Mutating a nanobody against a DUF2789 protein

The target is a DUF2789 domain-containing protein from Gammaproteobacteria, and the binder is a nanobody (VHH) directed at a largely helical part of its surface.

The target sequence, which may be one domain of the protein, is: MDRSNHTLACLFSQLGLDNKDTYINDFINKNKGIPADIHLANAGIWNQSQAEFLTQAIAEDSDWAEVVDSLDNLLR

The starting nanobody is: QVQLQESGGGLVQAGGSLRLSCAASGTFSSILEEGWYRQAPGKERELVASIILGEFTNYADSVKGRFTISRDNAKNTVYLQMNSLKPEDTAVYYCAVFVLPSPRSRRGEWYWGQGTQVTVSS

Backbone model:
């Protein structure tokens, strides 16, 4: 999958979140520690629409899947 | 497999500067996070500075304004410029990278250097 148009900042915007570098950094650092046996979308830090988007992005191998995997790894 | 080679440590007077380098070699598909950690005697290893996805920098509060992390993409080398050094910065400094080993991997793996001693005398 090509990552050229789907950055982490774009993902945050797609999730309805602030996409400034400081916000993204703070979000990652604040939310690190998702247990290995909990799926990203079930981590309890997302609203329903966010969780559905993340689930679908991974399950359907969408254009977002690569950046979602990166975020997933960074939050563990 | 990734191998990390640190350099640049040593003994320096308080107020001085050192520049640490970490050259990465081997094969991997992408770097998720890379940075520097340190461990002083009797203390837990702590984050000093990191770069997430080559874009987002983080610093421990104790080093903000004094240390700068950077990378050279062409050389796969990460640097830590340490200015205004204090005796409390004395520690073994470890380079670390969090990488996806191949395009088919969905789980990142951490790789660590052997560490380089930094000693700041008063």

The site mixes hydrophobic side chains (Leu8, Ile24, Ile28, Leu74) with polar ones (Asn25, Asn29, Ser70, Asn73) and charged ones (Asp21, Lys32, Asp69). The nanobody's CDR2 lies along the target helix bearing Asn25 and reaches Leu8 and Leu74. In CDR1, Leu32 rests on target Ser70 and Asn73, while Glu33 forms a salt bridge with Lys32. CDR3 meets the target at Asp69 and Asn73. Numbering is sequential along each chain and follows no antibody scheme.

All structures and binding effects here are computational predictions, with no experimental measurement behind them. Each design is made from, and compared with, the best one so far, which we call the template.

The first design combines L32S and L53W, and computed binding goes down. In the template, Leu32 lies against target Ser70 and Asn73, and Leu53 against Leu8 and Leu74. The mutant cannot be placed reliably on the target, so we cannot tell whether the small serine, the bulky tryptophan or both are responsible.

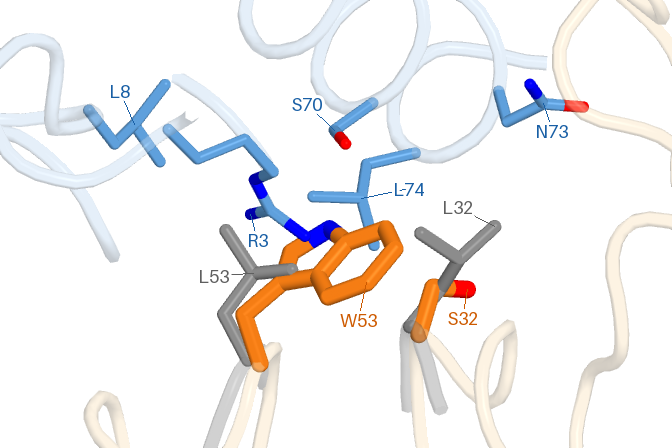
L32S and L53W are laid onto the template's pose near target Leu8, Ser70, Asn73 and Leu74, with old side chains gray, new ones orange and target residues blue. Here and below, any dashes link polar atoms that lie close in one sampled model; some don't hold up in repeat predictions, and the text doesn't count them.

With T57K, the score is essentially unchanged. Thr57 hydrogen-bonds to target Asn25 through its backbone, whereas the lysine only grazes that residue. This bond seems to count for little, and the template stays.

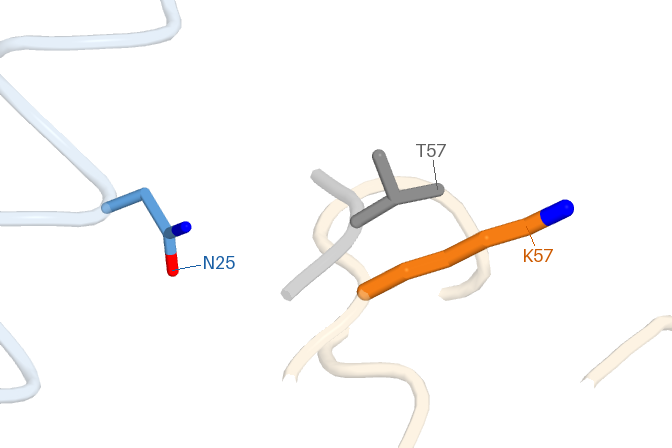
T57K is shown beside target Asn25.

T57S with L100I is expected to make little difference. Serine preserves the backbone bond to target Asn25, and Ile100 is as marginal to Asn73 as the leucine was. These conservative mutations leave the contacts much as they were, and neither is kept.

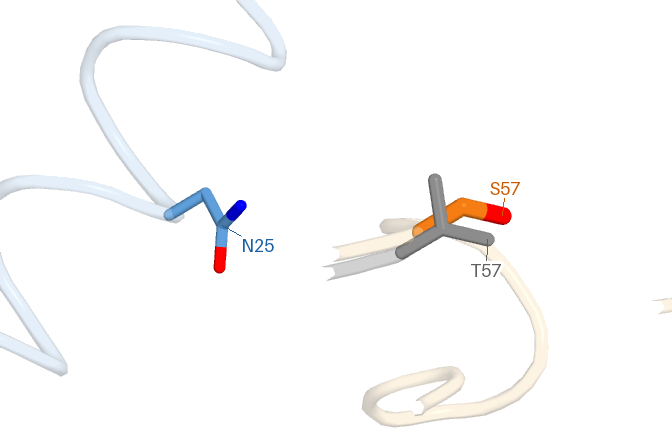
T57S is shown with target Asn25.

The design carrying F56Y and F98Q is superior by the score and becomes the template. Tyr56 keeps the ring against target Asp21, Ile24 and Asn25, though no longer against Leu8. Gln98 only brushes Asn73 and Leu74, where the phenylalanine pressed on Asn73. More polar side chains may suit these partly polar surroundings, but the contacts do not explain the gain, and neither mutation can claim it alone.

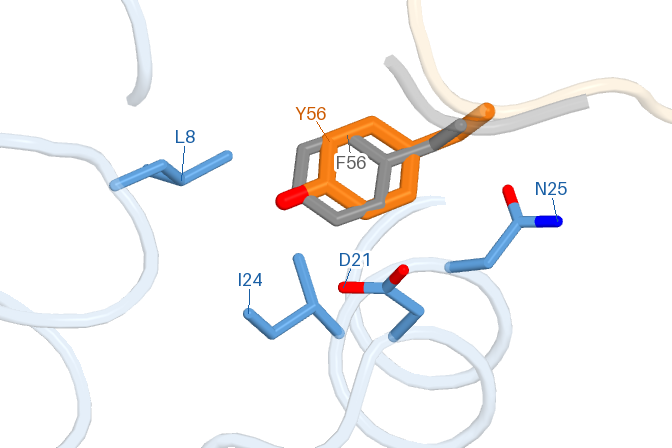
F56Y is shown among target Leu8, Asp21, Ile24 and Asn25.

Next comes N58G, and computed binding goes up sharply. Asn58 hydrogen-bonds to target Asn25 and Asn29, and glycine gives up those bonds. Its neighbours, however, now engage Asn25 differently: the nanobody's Ser50 bonds to it through both backbone and side chain, and Ile52 settles against it. Tyr56 stops packing there, Thr57 loses its backbone bond, and Arg106 loses packing on target Asp69. Removing the side chain probably lets CDR2 seat more snugly on the helix. Gly58 is carried forward.

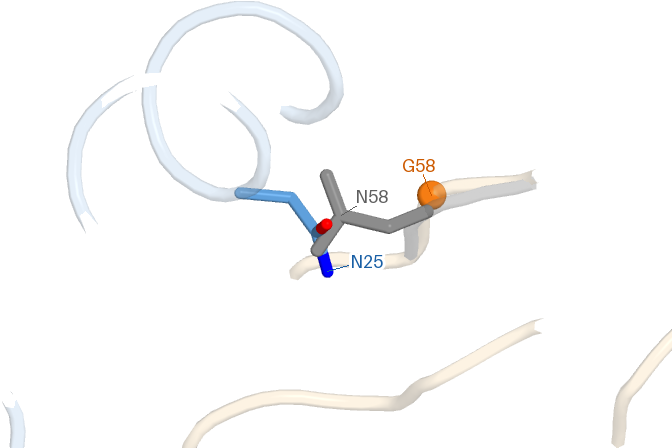
N58G is shown at target Asn25, with the old binder laid onto the new pose.

On this template, T57S leaves the score level. Threonine and serine both merely skim target Asp21, Thr22 and Asn25, so the methyl group appears dispensable. The nanobody's Glu55 is no longer close to the like charge of target Asp21, but no clear benefit follows, and threonine stays.

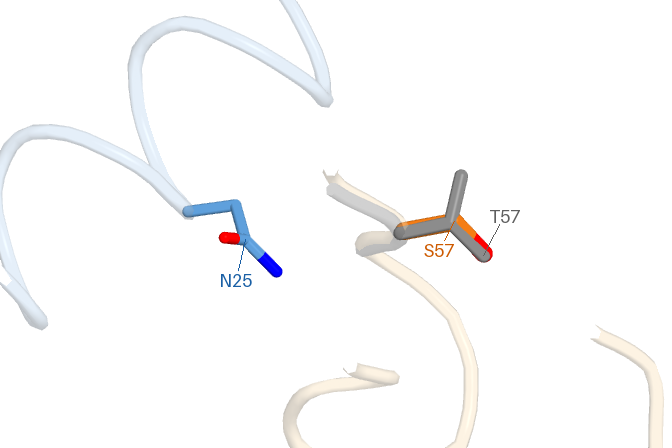
T57S is drawn next to target Asn25.

Y56G together with R106L is expected to hurt badly. In the current template, Tyr56 nestles among target Leu8, Ala9, Asp21 and Ile24 and hydrogen-bonds to the Ala9 backbone. Glycine retains only the main-chain bond to Asn25, and the nanobody's Ser50 loses its own backbone bond to that residue. Leu106 preserves the arginine's backbone bond to target Asn73. The missing ring is the likelier cause, although the mutations are not separated.

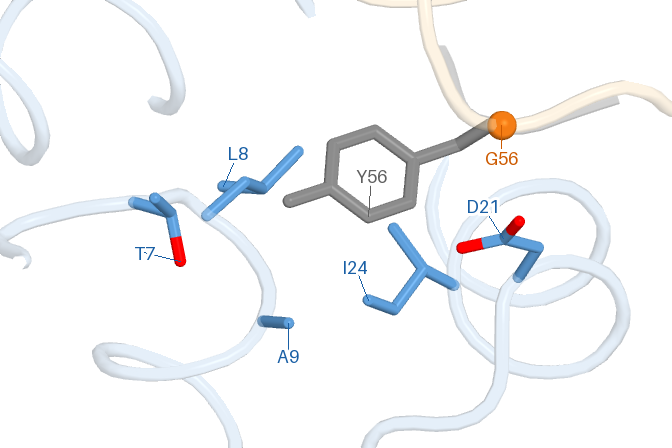
Y56G is shown with target Thr7, Leu8, Ala9, Asp21 and Ile24.

Pairing I52L with L53R gives a design that is inferior by the score. Both original residues lean on target Leu74, and neither replacement does. Arg53 adds a hydrogen bond to Ser70 and the nanobody's Glu33 comes against Leu74, while Gln98 loses a bond to the target's Asn73 backbone. The new contacts apparently do not repay these losses.

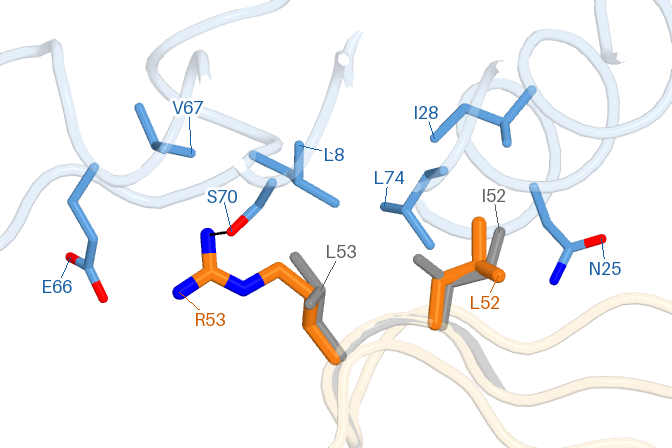
I52L and L53R are shown near target Leu8, Asn25, Ile28, Ser70 and Leu74.

L53T alone lowers computed binding. Leucine spans target Leu8, Ser70 and Leu74, whereas threonine hardly reaches even Leu8. This suggests that position 53 needs more length than a short, beta-branched side chain offers.

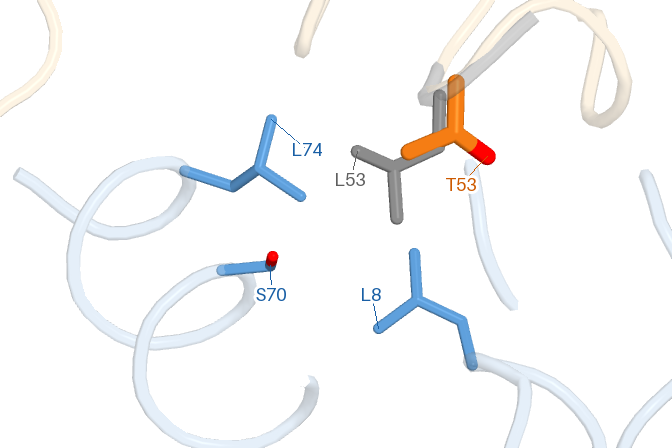
L53T is shown facing target Leu8, Ser70 and Leu74.

With Y56N and T57E, computed binding falls steeply. Asn56 hydrogen-bonds to target Asp21 and still meets Ile24, but the tyrosine's contacts with Leu8 and Ala9 are gone. Glu57 remains peripheral, though it brings a negative charge toward Asp21, and the nanobody's Arg106 loses its backbone bond to Asn73. A small amide is probably a poor substitute for the broad ring.

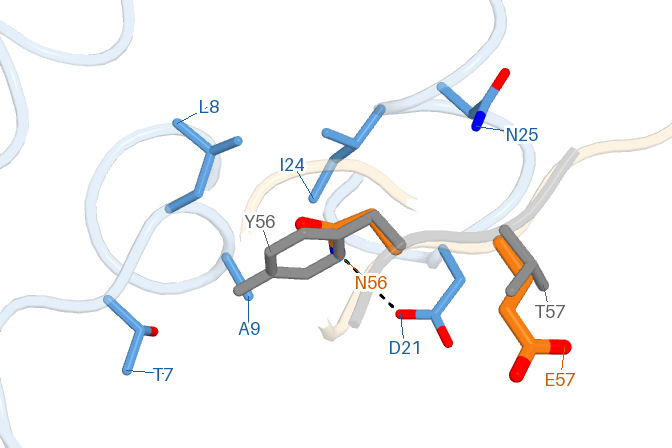
Y56N and T57E are shown with target Leu8, Ala9, Asp21, Ile24 and Asn25.

The design with L32H and I52Y is far inferior by the score. Residue 32 shifts its contact from target Asn73 to Ser70. Tyr52 keeps the isoleucine's partners, extends to Asn29 and Lys32, and hydrogen-bonds to Asn29. Yet the nanobody's Ser50 loses its backbone bond to Asn25, so the larger ring may disturb the seating of CDR2 even as it touches more of the target.

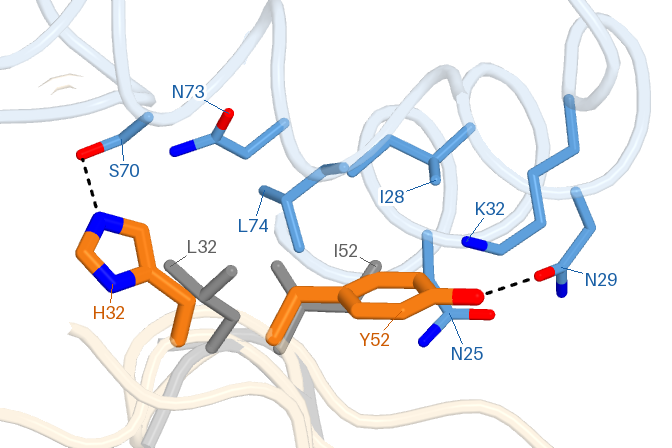
L32H and I52Y are shown among target Asn25, Ile28, Asn29, Lys32, Ser70, Asn73 and Leu74.

G108A is expected neither to help nor to hurt. Alanine rests against target Asn73, while the backbone bonds to it from nanobody positions 106 and 108 disappear. Elsewhere, Leu32 gains contact with target Leu74 and Glu33 bonds to Asn29. The exchanges seem to cancel, and glycine is retained.

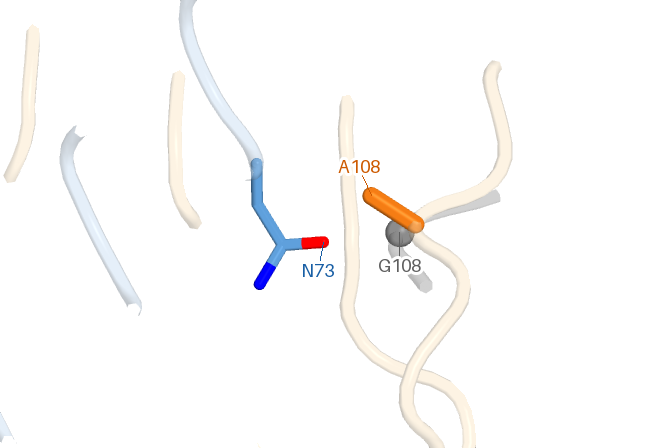
G108A is shown beside target Asn73.

Y56F and G58N restore two starting residues, and computed binding goes down a long way. Phe56 keeps target Asp21 and Ile24 but lets go of Leu8 and Ala9, and it has no hydroxyl to offer the Ala9 backbone. Asn58 recovers its bonds to Asn25 and Asn29, while the nanobody's Ser50 and Ile52 lose their hold on Asn25. The earlier arrangement returns, which supports the idea that a side chain at 58 obstructs a better fit.

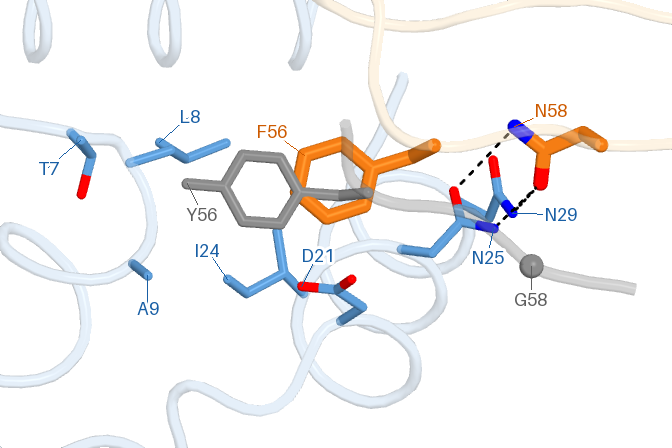
Y56F and G58N are shown with target Leu8, Ala9, Asp21, Ile24, Asn25 and Asn29.

L53I with G58L is expected to hurt considerably. Ile53 holds target Leu8 but misses Ser70 and Leu74. Leu58 makes new contact with Asn25 and Ile28, and the nanobody's backbone at 57 and 59 bonds to Asn25 and Asn29, respectively. Once again, though, Ser50 and Ile52 release target Asn25, so a hydrophobic residue at 58 seems to interfere much as a polar one does.

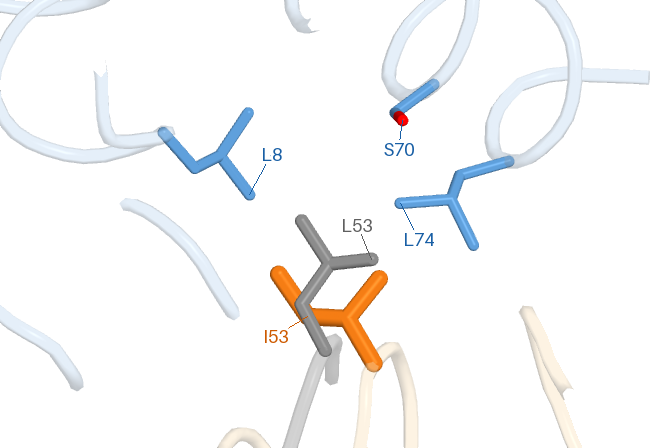
L53I is shown against target Leu8, Ser70 and Leu74.

Combining T57L and G58I makes a design markedly inferior by the score. Ile58 covers target Asn25, Ile28 and Asn29, far more than glycine touches, and Leu57 regains the backbone bond to Asn25. The same Ser50 and Ile52 interactions vanish from the nanobody. Asparagine, leucine and isoleucine at 58 all share this pattern, which points to bulk as the problem.

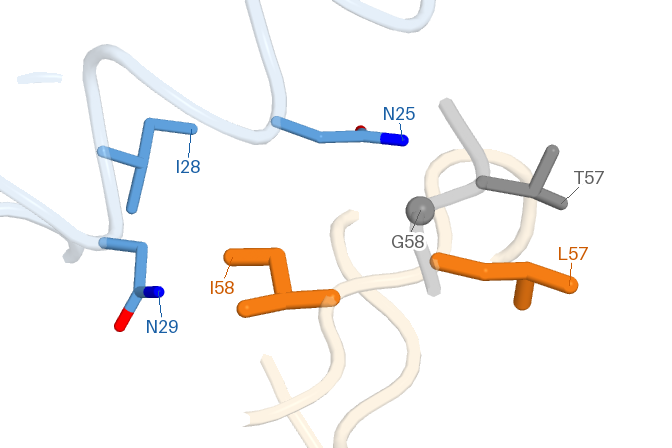
T57L and G58I are shown along target Asn25, Ile28 and Asn29.

With L32N and L53H, computed binding holds about steady. Asn32 leaves target Asn73 to hydrogen-bond with the backbone and side chain of Ser70 and to touch Leu74. His53 keeps Leu8 and also bonds to Ser70, but gives up Leu74. In CDR3, Gln98 and Leu100 close onto target Asn73 as Arg106 loses its bond there. The polar pair is tolerated but is not adopted.

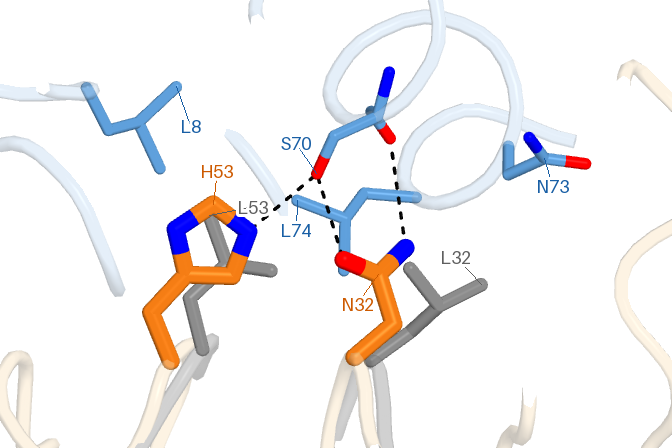
L32N and L53H are shown around target Leu8, Ser70, Asn73 and Leu74.

L32D on its own is expected to hurt. Aspartate replaces the leucine's packing on target Asn73 with a hydrogen bond, and the nanobody's Arg106 loses its backbone bond to the same residue. That loss also occurs in designs whose score holds level, so the cost may lie in partly burying a carboxylate on a helix that already carries Asp69.

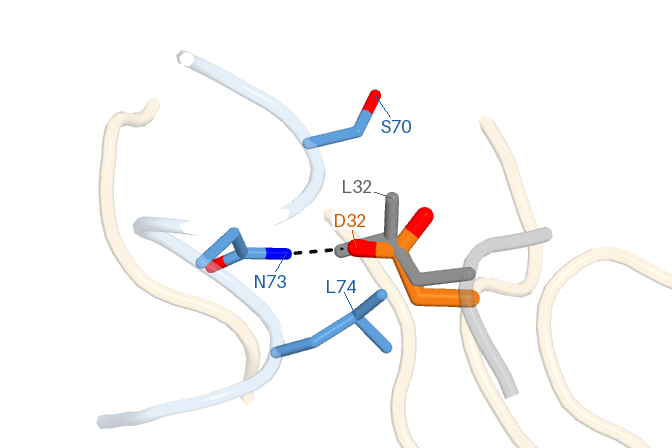
L32D is shown near target Ser70, Asn73 and Leu74.

When L53H is paired with T57I, computed binding goes up, and this design becomes the template. His53 again keeps target Leu8 and hydrogen-bonds to Ser70 while leaving Leu74. The nanobody's Glu33 now lies against Leu74, and Gln98 against Asn73. Ile57, like threonine, only skims Asp21, Thr22 and Asn25. An imidazole plausibly suits a spot between a leucine and a serine, since it can both pack and bond, but neither mutation is tested alone.

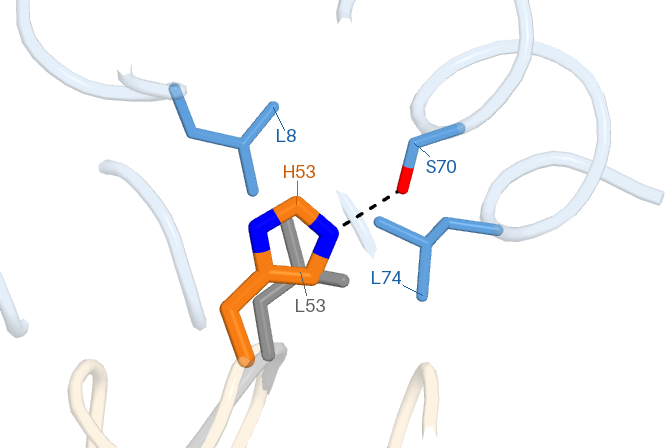
L53H is shown with target Leu8, Ser70 and Leu74.

I52S with Y56F is greatly inferior by the score. In the template, Ile52 sits on target Asn25, Ile28 and Leu74, and Tyr56 bonds to the Ala9 backbone. No dependable pose emerges for the mutant, so it is only an inference that losing the hydrophobic bulk and the tyrosine hydroxyl undermines CDR2.

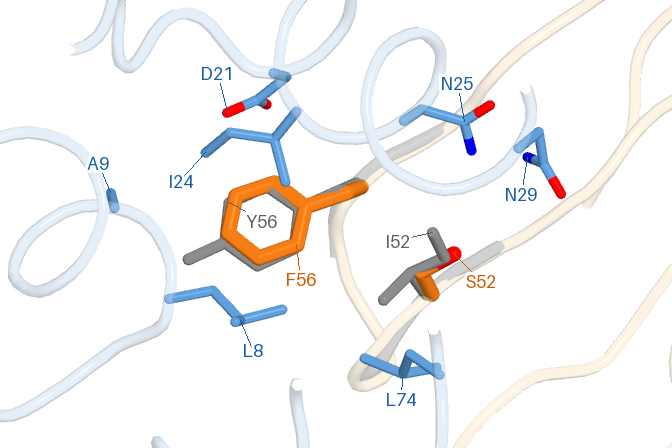
I52S and Y56F are laid onto the template's pose near target Leu8, Ala9, Asp21, Ile24, Asn25, Ile28 and Leu74.

The best design overall carries F56Y and F98Q, then N58G, then L53H and T57I. It is far superior to the start by the score, and its interface is predicted with confidence.

Its sequence is: QVQLQESGGGLVQAGGSLRLSCAASGTFSSILEEGWYRQAPGKERELVASIIHGEYIGYADSVKGRFTISRDNAKNTVYLQMNSLKPEDTAVYYCAVQVLPSPRSRRGEWYWGQGTQVTVSS

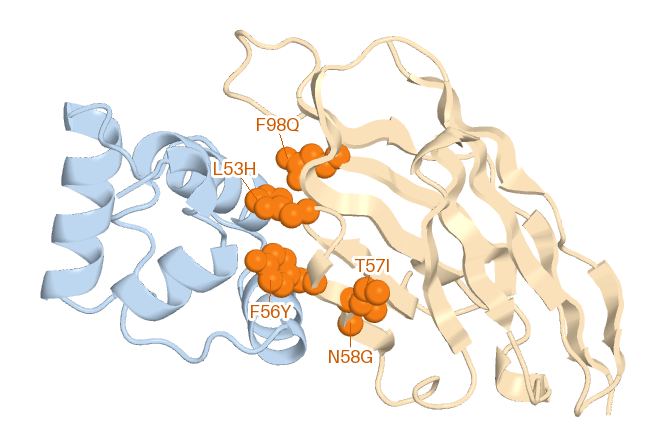
The final complex is shown with the target pale blue, the nanobody pale orange and the side chains that differ from the start as orange spheres.

For this target, the predictions favor a binder whose CDR2 fits closely around the target's Asn25. The clearest preference is glycine at 58, which appears to let Ser50 supply the hydrogen bonds and Ile52 cover target Asn25, Ile28 and Leu74. Isoleucine at 52 and tyrosine at 56 are favored, the latter bridging target Leu8 and Ala9 to Asp21 and Ile24, although both positions were only ever changed alongside another. Position 53 does best with a side chain that reaches both Leu8 and Ser70, as leucine and histidine do, though the design with arginine suggests that reach is no guarantee.

Around this core, the nanobody's Glu33 and Arg106 form salt bridges with target Lys32 and Asp69, while Leu32, Gln98 and the CDR3 backbone gather around Asn73. Position 57 is comparatively permissive. The predictions argue against bulk at 58, small residues at 56, large size changes at 52, beta-branched residues at 53 and aspartate at 32, and against added contacts that come at the expense of the fit around target Asn25.